# Side-chain swaps in a nanobody against YojE

The target is YojE, a protein from Bacillaceae, and the sequence used here may represent one domain of it. The site is largely helical, with adjoining loops, and mixes charged side chains with aliphatic ones.

Target sequence: MDYQHLLTEYRKLWNNRQLEESNLLNSEETLKEAIRRELLDENSHPRVRKGKYEKFYTASKRLLASSLKDSDKTSLLEIYVEIMENL

Starting nanobody: EVQLLESGGGLVQPGGSLRLSCAASGFEVRLYLMSWVRQAPGKGPEWVSGITWFLGTPYYAASVKGRFTISRDNSKNTLYLQMNSLRAEDTAVYYCARVDVFRRNPWSDPRGQGTLVTVSS

Structure prediction before any mutation:
Amino acid sequence: MDYQHLLTEYRKLWNNRQLEESNLLNSEETLKEAIRRELLDENSHPRVRKGKYEKFYTASKRLLASSLKDSDKTSLLEIYVEIMENL
Amino acid sequence: EVQLLESGGGLVQPGGSLRLSCAASGFEVRLYLMSWVRQAPGKGPEWVSGITWFLGTPYYAASVKGRFTISRDNSKNTLYLQMNSLRAEDTAVYYCARVDVFRRNPWSDPRGQGTLVTVSS
């Protein structure tokens, strides 16, 4: 699994080019941390956060609608599922 | 309610050891990047060590690498810091914290009240 490549593709899903990287984390841990924060809705105020299943549905729709290569969509979806199973 | 409770601090001689604990409630430690931060008297906060959520990979500040060991026990929802070969410069209040490494979250990261470590002859 080429996590540096997948992290680059993940950033494209957000139309932001400014997902900051921590000097503490490698690409795999950075990607998995970013997906965890997305699925737990941590960018939202704690009182109005959406649940993980709703977030996963939204993430799946965004991934399917994206212009990413099908192989990258598949790889990213596998990671989303792996993280969901551990939430 | 998210709570972090640090313990295990105390007075120790140089070269000694202490083990700090951080009991978490209101969230699962296994799901978060967790860290230790310390604040010496009259100084700003200093990051000490962190452990990643998924792989459990430990990271250390250069000043403590080789002397301190971060670990966690997910079944007890507890974070630990084993501190060996302590020096006077390690004197500080130690806090555990749940950390947002991307600094995009406008909400404060939770941390506890701290536990005092004093290294003195």
């Amino acid at each position: 699994m080429d996590y540096q490549h997948l992290l680059t593709e993940y950033r494209k899903l957000w139309n932001n080019r400014q997902l900051e990287e921590s000097n503490l984390l490698n690409s795999e841990e950075t990607l998995k941390e970013a997906i965890r924060r997305e699925l737990l809705d941590e960018n939202s105020h704690p009182r109005v956060r959406k649940g993980k299943y709703e977030k996963f549905y939204t993430a799946s729709k965004r991934l399917l609608a994206s212009s990413l290569k099908d192989s990258d969509k598949t790889s990213l979806l596998e990671i989303y599922v792996e993280i969901m199973e551990n939430l | 309610e998210v709570q972090l409770l640090e313990s295990g601090g105390g007075l120790v001689q140089p070269g000694g050891s202490l083990r700090l604990s951080c009991a978490a409630s209101g969230f699962e430690v296994r799901l978060y990047l967790m860290s230790w931060v310390r604040q010496a008297p009259g100084k700003g906060p200093e990051w000490v060590s962190g452990i990643t959520w998924f792989l459990g990979t430990p990271y250390y500040a250069a000043s403590v690498k080789g002397r301190f060991t971060i670990s966690r026990d997910n079944s007890k929802n507890t974070l630990y810091l084993q501190m060996n070969s302590l020096r006077a410069e390690d004197t500080a209040v130690y806090y555990c914290a749940r950390v947002d490494v991307f600094r995009r979250n406008p909400w404060s990261d939770p941390r506890g009240q701290g536990t005092l470590v004093t290294v003195s002859s």

Residues are numbered sequentially along each chain, not by an antibody scheme. Initially, the binder's CDR1 meets target Arg36 and Leu87, CDR2 spans target Glu29 and Asn86, and CDR3 reaches target Arg37. Each step alters the parent, the best design so far. All structures and effects come from comparing computed models, and none is measured.

## Val29 to Ile, Trp53 to Phe, Leu55 to Asn

Predicted affinity falls with these swaps. In the parent's CDR2, Trp53 rests against target Glu33, Arg36 and Ile83, and Leu55 against target Glu28 and Glu29, while Val29 in CDR1 has no stable partner. The variant cannot be placed reliably, so the cause is unresolved and the parent stays.

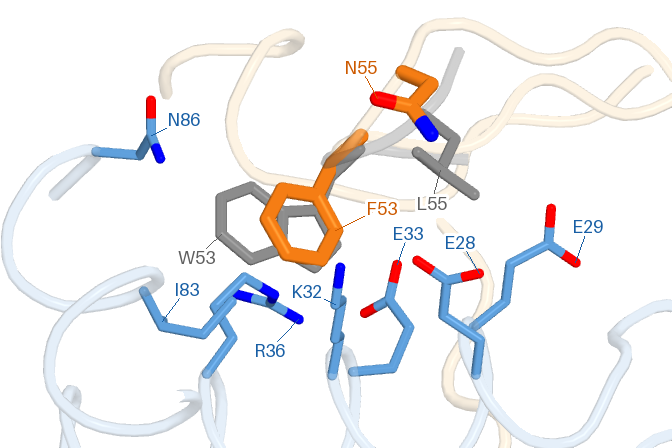
Trp53 to Phe and Leu55 to Asn, with old side chains gray, new ones orange, and target residues including Glu29 and Arg36 blue. The close-ups each come from a single predicted structure, whose polar contacts are dashed; the description keeps to bonds found in a majority of the models.

## Trp53 to Phe

On its own, this swap lowers predicted affinity and is discarded. No dependable pose emerges, but in this background the larger indole may be needed to span target Glu33, Arg36 and Ile83.

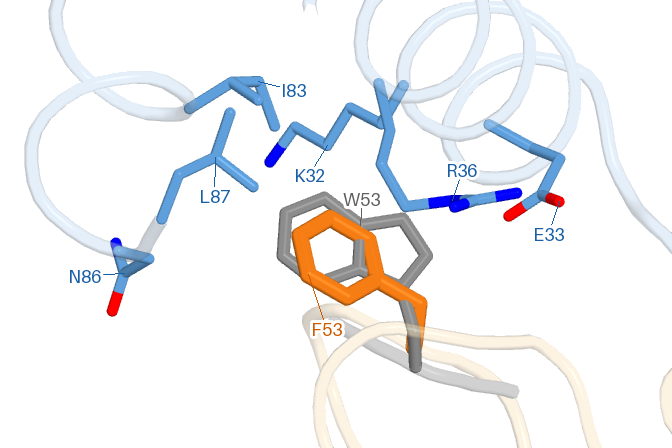
Trp53 to Phe beside target Glu33, Arg36 and Ile83.

## Leu31 to Ile, Phe54 to Leu, Leu55 to Asn

Predicted affinity rises, and all three swaps enter the parent. In CDR1, Ile31 preserves the backbone hydrogen bond to target Arg36 and the packing against target Leu87. In CDR2, Leu54 keeps target Asn86 but gives up Lys32 and Glu82, and Asn55 has no steady contact. Binder Trp53 gains target Asn86, while binder Thr52 and Thr57 lose their hydrogen bonds to target Glu29.

These thinner contacts do not explain the gain, although an amide may suit the acidic surroundings of position 55 better than leucine does.

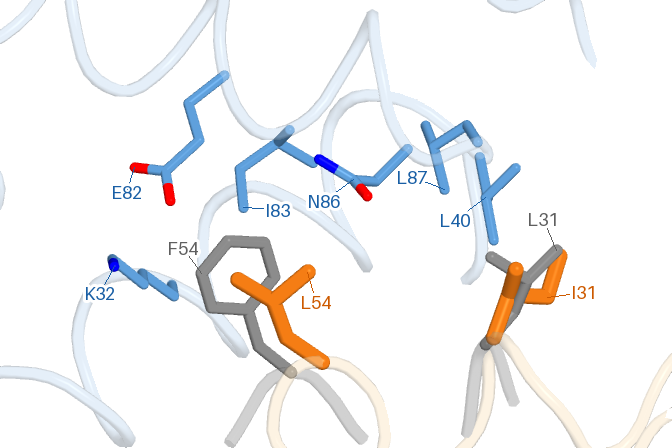
Phe54 to Leu and Leu31 to Ile near target Glu82, Asn86 and Leu87.

## Ile31 to Leu, Leu54 to Tyr, Arg103 to Lys

This combination reduces predicted affinity and is dropped. Tyrosine adds bulk where binder Leu54 meets target Asn86, position 31 changes its branching beside target Leu87, and CDR3 loses an arginine that only grazes target Glu20. Crowding is conceivable, but the pose is too uncertain to tell.

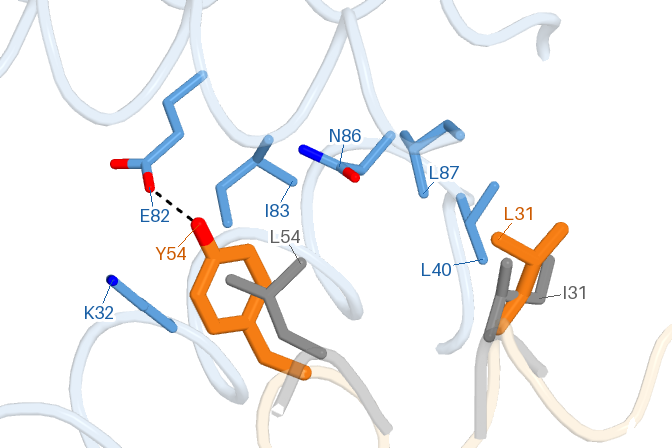
Leu54 to Tyr and Ile31 to Leu near target Asn86 and Leu87.

## Arg30 to Ser, Leu33 to Arg, Asp100 to Gln

Here predicted affinity falls sharply, and the parent stands. In its CDR1, Arg30 hydrogen-bonds to the backbone of target Asn86, and Leu33 lies against target Leu25. The variant has no reliable pose. Placing charge against that leucine could be costly, as could shortening residue 30 or neutralizing CDR3's Asp100 near target Arg37.

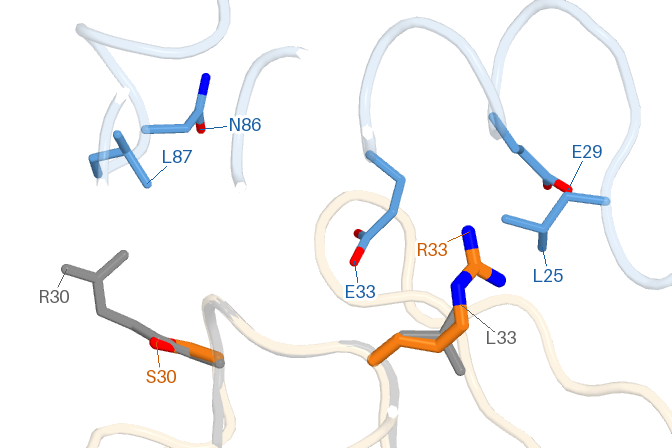
Leu33 to Arg and Arg30 to Ser, laid onto the earlier pose, with target Leu25 and Asn86.

## Trp53 to Phe, Arg103 to Lys, Asp109 to Ser

Together these raise predicted affinity and are carried forward. Binder Phe53 retains the tryptophan's partners, target Arg36, Ile83, Asn86 and Leu87. In CDR3, Lys103 sits near the like charge of target Arg37, and position 109 still lacks a steady contact.

Elsewhere, binder Leu33 gains packing with target Glu33, and binder Thr52 and Asn55 hydrogen-bond to target Glu29 and Glu28, respectively. These gains may outweigh binder Tyr32 loosening from target Arg36 and Glu42, and binder Tyr59 losing its bond to target Glu29.

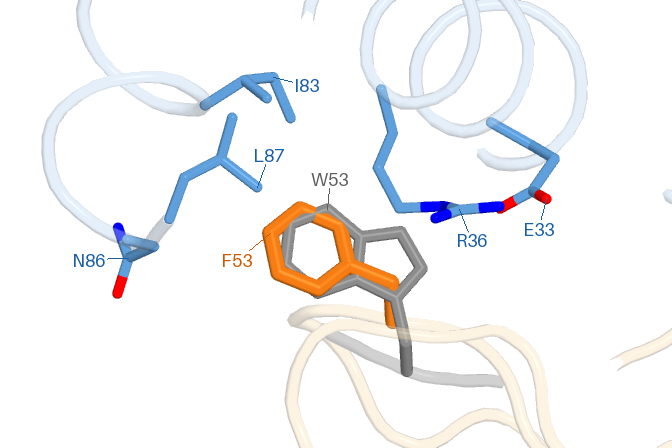
Trp53 to Phe among target Arg36, Ile83, Asn86 and Leu87.

## Phe102 to Lys

Lysine brings a steep fall in predicted affinity and is rejected. The parent's Phe102, in CDR3, nestles among target Ser22, Thr30, Glu33, Ala34 and Arg37. A flexible cation probably replaces that broad ring poorly, particularly beside an arginine, though the variant's placement is uncertain.

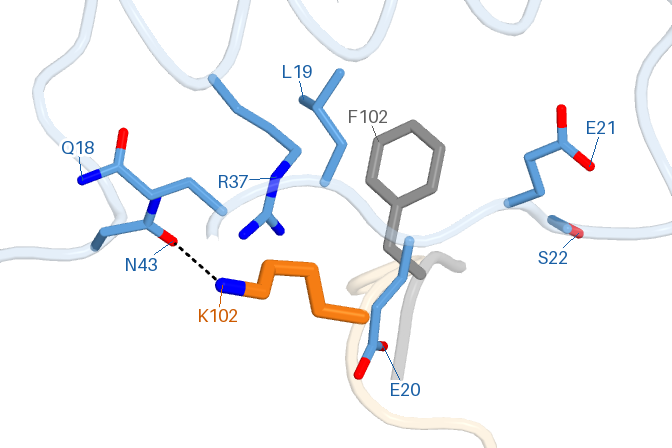
Phe102 to Lys near target Leu19, Ser22 and Arg37.

## Phe102 to Ile

With isoleucine, predicted affinity falls far below the parent's, so phenylalanine stays. Binder Ile102 reaches only target Arg37, and binder Phe53 loses target Asn86. Hydrophobicity alone appears insufficient without the ring's reach and flat shape.

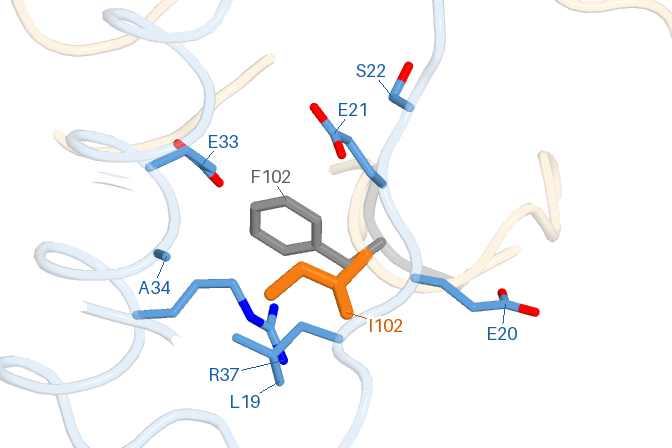
Phe102 to Ile near target Glu33, Ala34 and Arg37.

## Arg30 to Ser, Thr52 to Asp, Phe102 to Tyr

Predicted affinity falls heavily, and none of these swaps is kept. Without a trustworthy pose, several explanations remain. Binder Asp52 may repel target Glu29, the threonine's hydrogen-bond partner. The binder's new Ser30 may not reach target Asn86, and its Tyr102 must accommodate an extra hydroxyl.

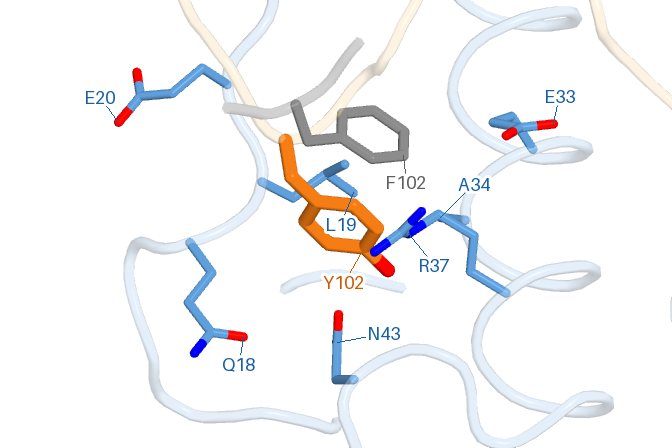
Phe102 to Tyr near target Leu19, Ala34 and Arg37.

## Leu33 to Asp, Asp100 to Leu, Phe102 to Met

A large fall in predicted affinity leaves the parent in place. The swaps remove the binder's ring at 102, remove the acid that now forms a salt bridge with target Arg37, and put an acid where binder Leu33 meets target Leu25 and Glu33. Any could contribute, and no convincing pose is found.

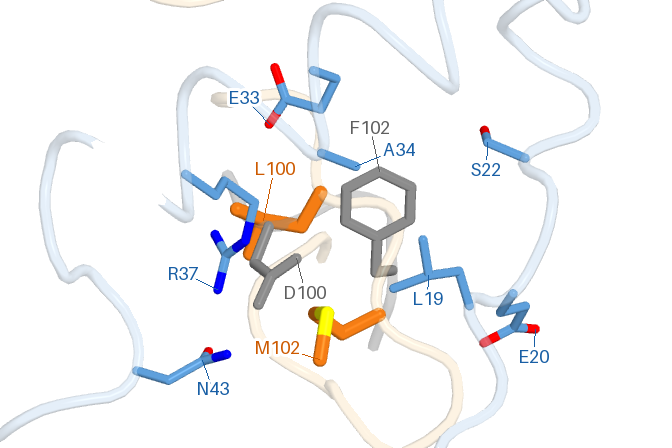
Phe102 to Met and Asp100 to Leu near target Glu33 and Arg37.

## Ile31 to Leu, Leu54 to Ser, Asn55 to Leu

These swaps greatly lower predicted affinity and are set aside. In the parent, Leu54 now touches target Glu82 and Asn86, Asn55 hydrogen-bonds to target Glu28 and Glu29, and Ile31 meets target Leu87. The new pose is unresolved, but serine offers less packing surface and a leucine side chain cannot supply those bonds.

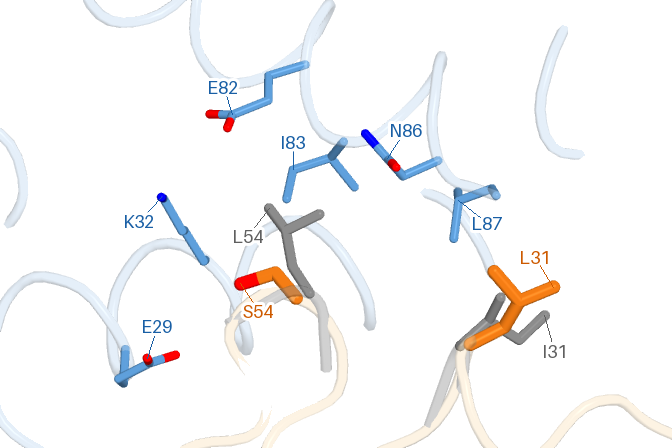
Leu54 to Ser and Ile31 to Leu, laid onto the earlier pose, with target Glu82, Asn86 and Leu87.

## Leu54 to Asn, Asn55 to Gln, Asp100 to Tyr

Predicted affinity falls steeply, and the parent is retained. Binder position 54 turns polar, the amide facing target Glu28 and Glu29 gains a longer arm, and tyrosine cannot form the salt bridge with target Arg37. Each is a plausible cost, though the variant cannot be positioned with confidence.

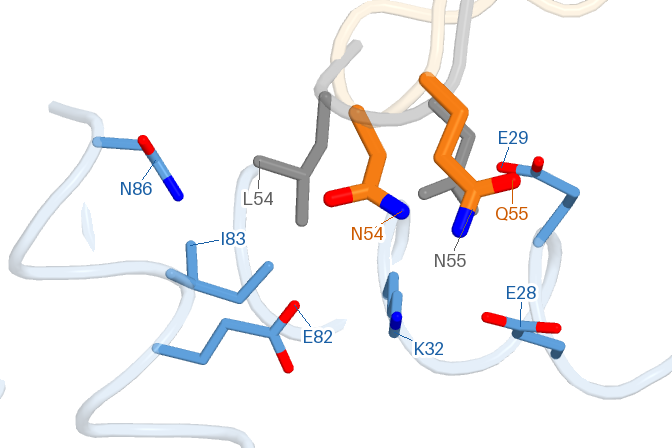
Leu54 to Asn and Asn55 to Gln near target Glu28, Glu29 and Asn86.

## Phe53 to Trp

Restoring tryptophan lowers predicted affinity, so Phe53 remains. Both rings touch the same target residues. Binder Tyr32 recovers target Arg36 and Glu42, but the contacts that binder Leu33, Thr52 and Asn55 gained alongside Phe53 disappear. The smaller ring apparently lets these neighbors settle better. Since the starting design prefers tryptophan, the choice seems to depend on the surrounding residues.

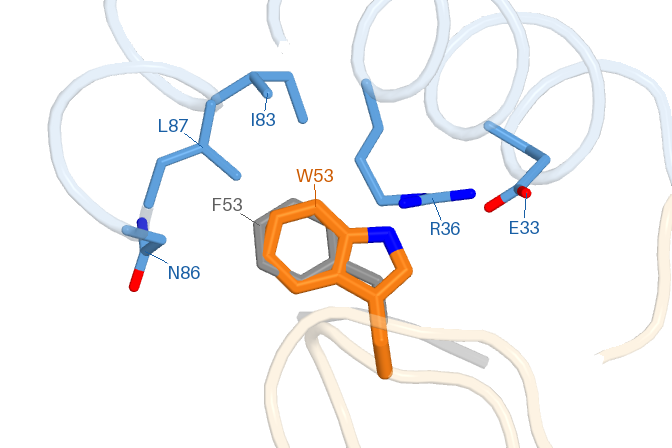
Phe53 to Trp among target Arg36, Ile83, Asn86 and Leu87.

## Pro106 to Phe

Predicted affinity rises, and Phe106 joins the parent. Neither residue at this CDR3 position contacts the target steadily, so contacts offer no explanation. Releasing proline's backbone constraint might help the loop adopt a better shape.

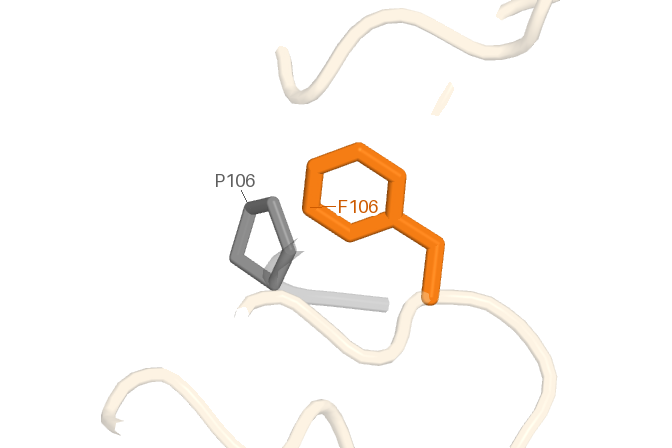
Pro106 to Phe, with the old binder laid onto the new pose and no target residue close enough to draw.

## Tyr32 to Phe

This swap leaves predicted affinity essentially unchanged and is not adopted. Either CDR1 ring only brushes target Arg36 and Glu42, suggesting that the hydroxyl contributes little in this parent.

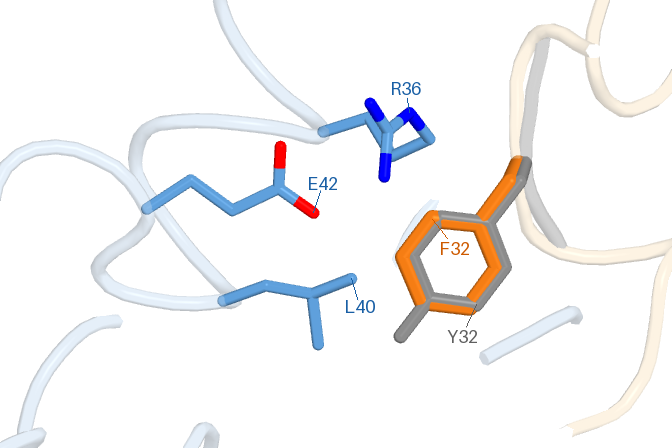
Tyr32 to Phe near target Arg36, Leu40 and Glu42.

## Val29 to Ile, Pro58 to Thr, Tyr59 to Val

The three swaps raise predicted affinity and are kept. Binder positions 29 and 58 have no stable target contact before or after. In CDR2, Val59 retains target Leu25 but gives up the tyrosine's packing with target Leu24 and Glu29 and its hydrogen bonds to target Asn26. These losses do not explain the rise, and no single swap can be credited.

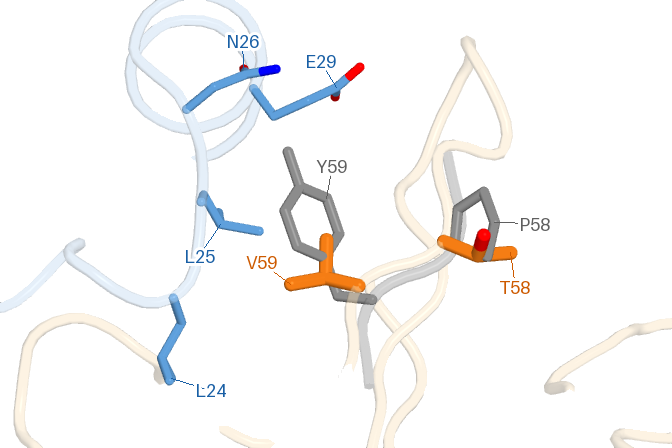
Tyr59 to Val and Pro58 to Thr near target Leu24, Leu25 and Asn26.

## The resulting design

This last variant is the best overall, with predicted affinity far above the start and a confidently modelled interface. It carries Ile29, Ile31, Phe53, Leu54, Asn55, Thr58, Val59, Lys103, Phe106 and Ser109.

Final nanobody: EVQLLESGGGLVQPGGSLRLSCAASGFEIRIYLMSWVRQAPGKGPEWVSGITFLNGTTVYAASVKGRFTISRDNSKNTLYLQMNSLRAEDTAVYYCARVDVFKRNFWSSPRGQGTLVTVSS

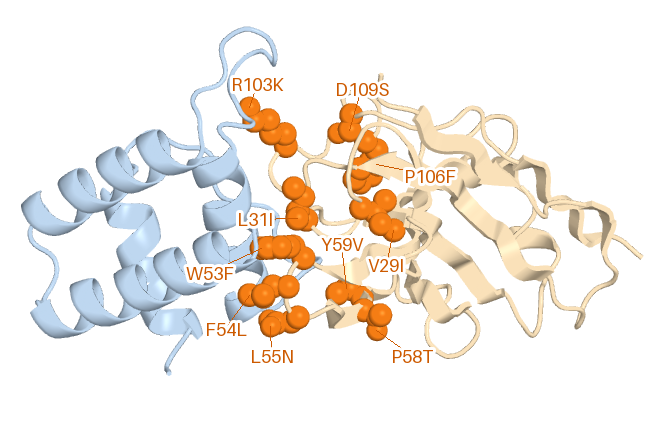
The final complex, with the target pale blue, the binder pale orange and side chains that differ from the start as orange spheres.

## What YojE asks of a binder

The predictions most clearly favor phenylalanine at binder position 102, against target Thr30, Glu33, Ala34 and Arg37. A second aromatic residue, at 53, covers target Arg36, Ile83, Asn86 and Leu87, with phenylalanine preferred in the later background. Phenylalanine also outperforms proline at 106, without a steady contact.

Evidence from combined swaps is less specific. It favors small, neutral hydrogen-bond donors at binder 52 and 55 facing target Glu28 and Glu29, aliphatic side chains at binder 31, 33 and 54, binder Arg30 reaching the backbone of target Asn86, and binder Asp100 paired with target Arg37. Valine suffices at binder 59.

The models argue most directly against lysine or isoleucine at binder 102 and, more tentatively, against charge at 33, an acid at 52, polar replacements at 54 and loss of the acid at 100.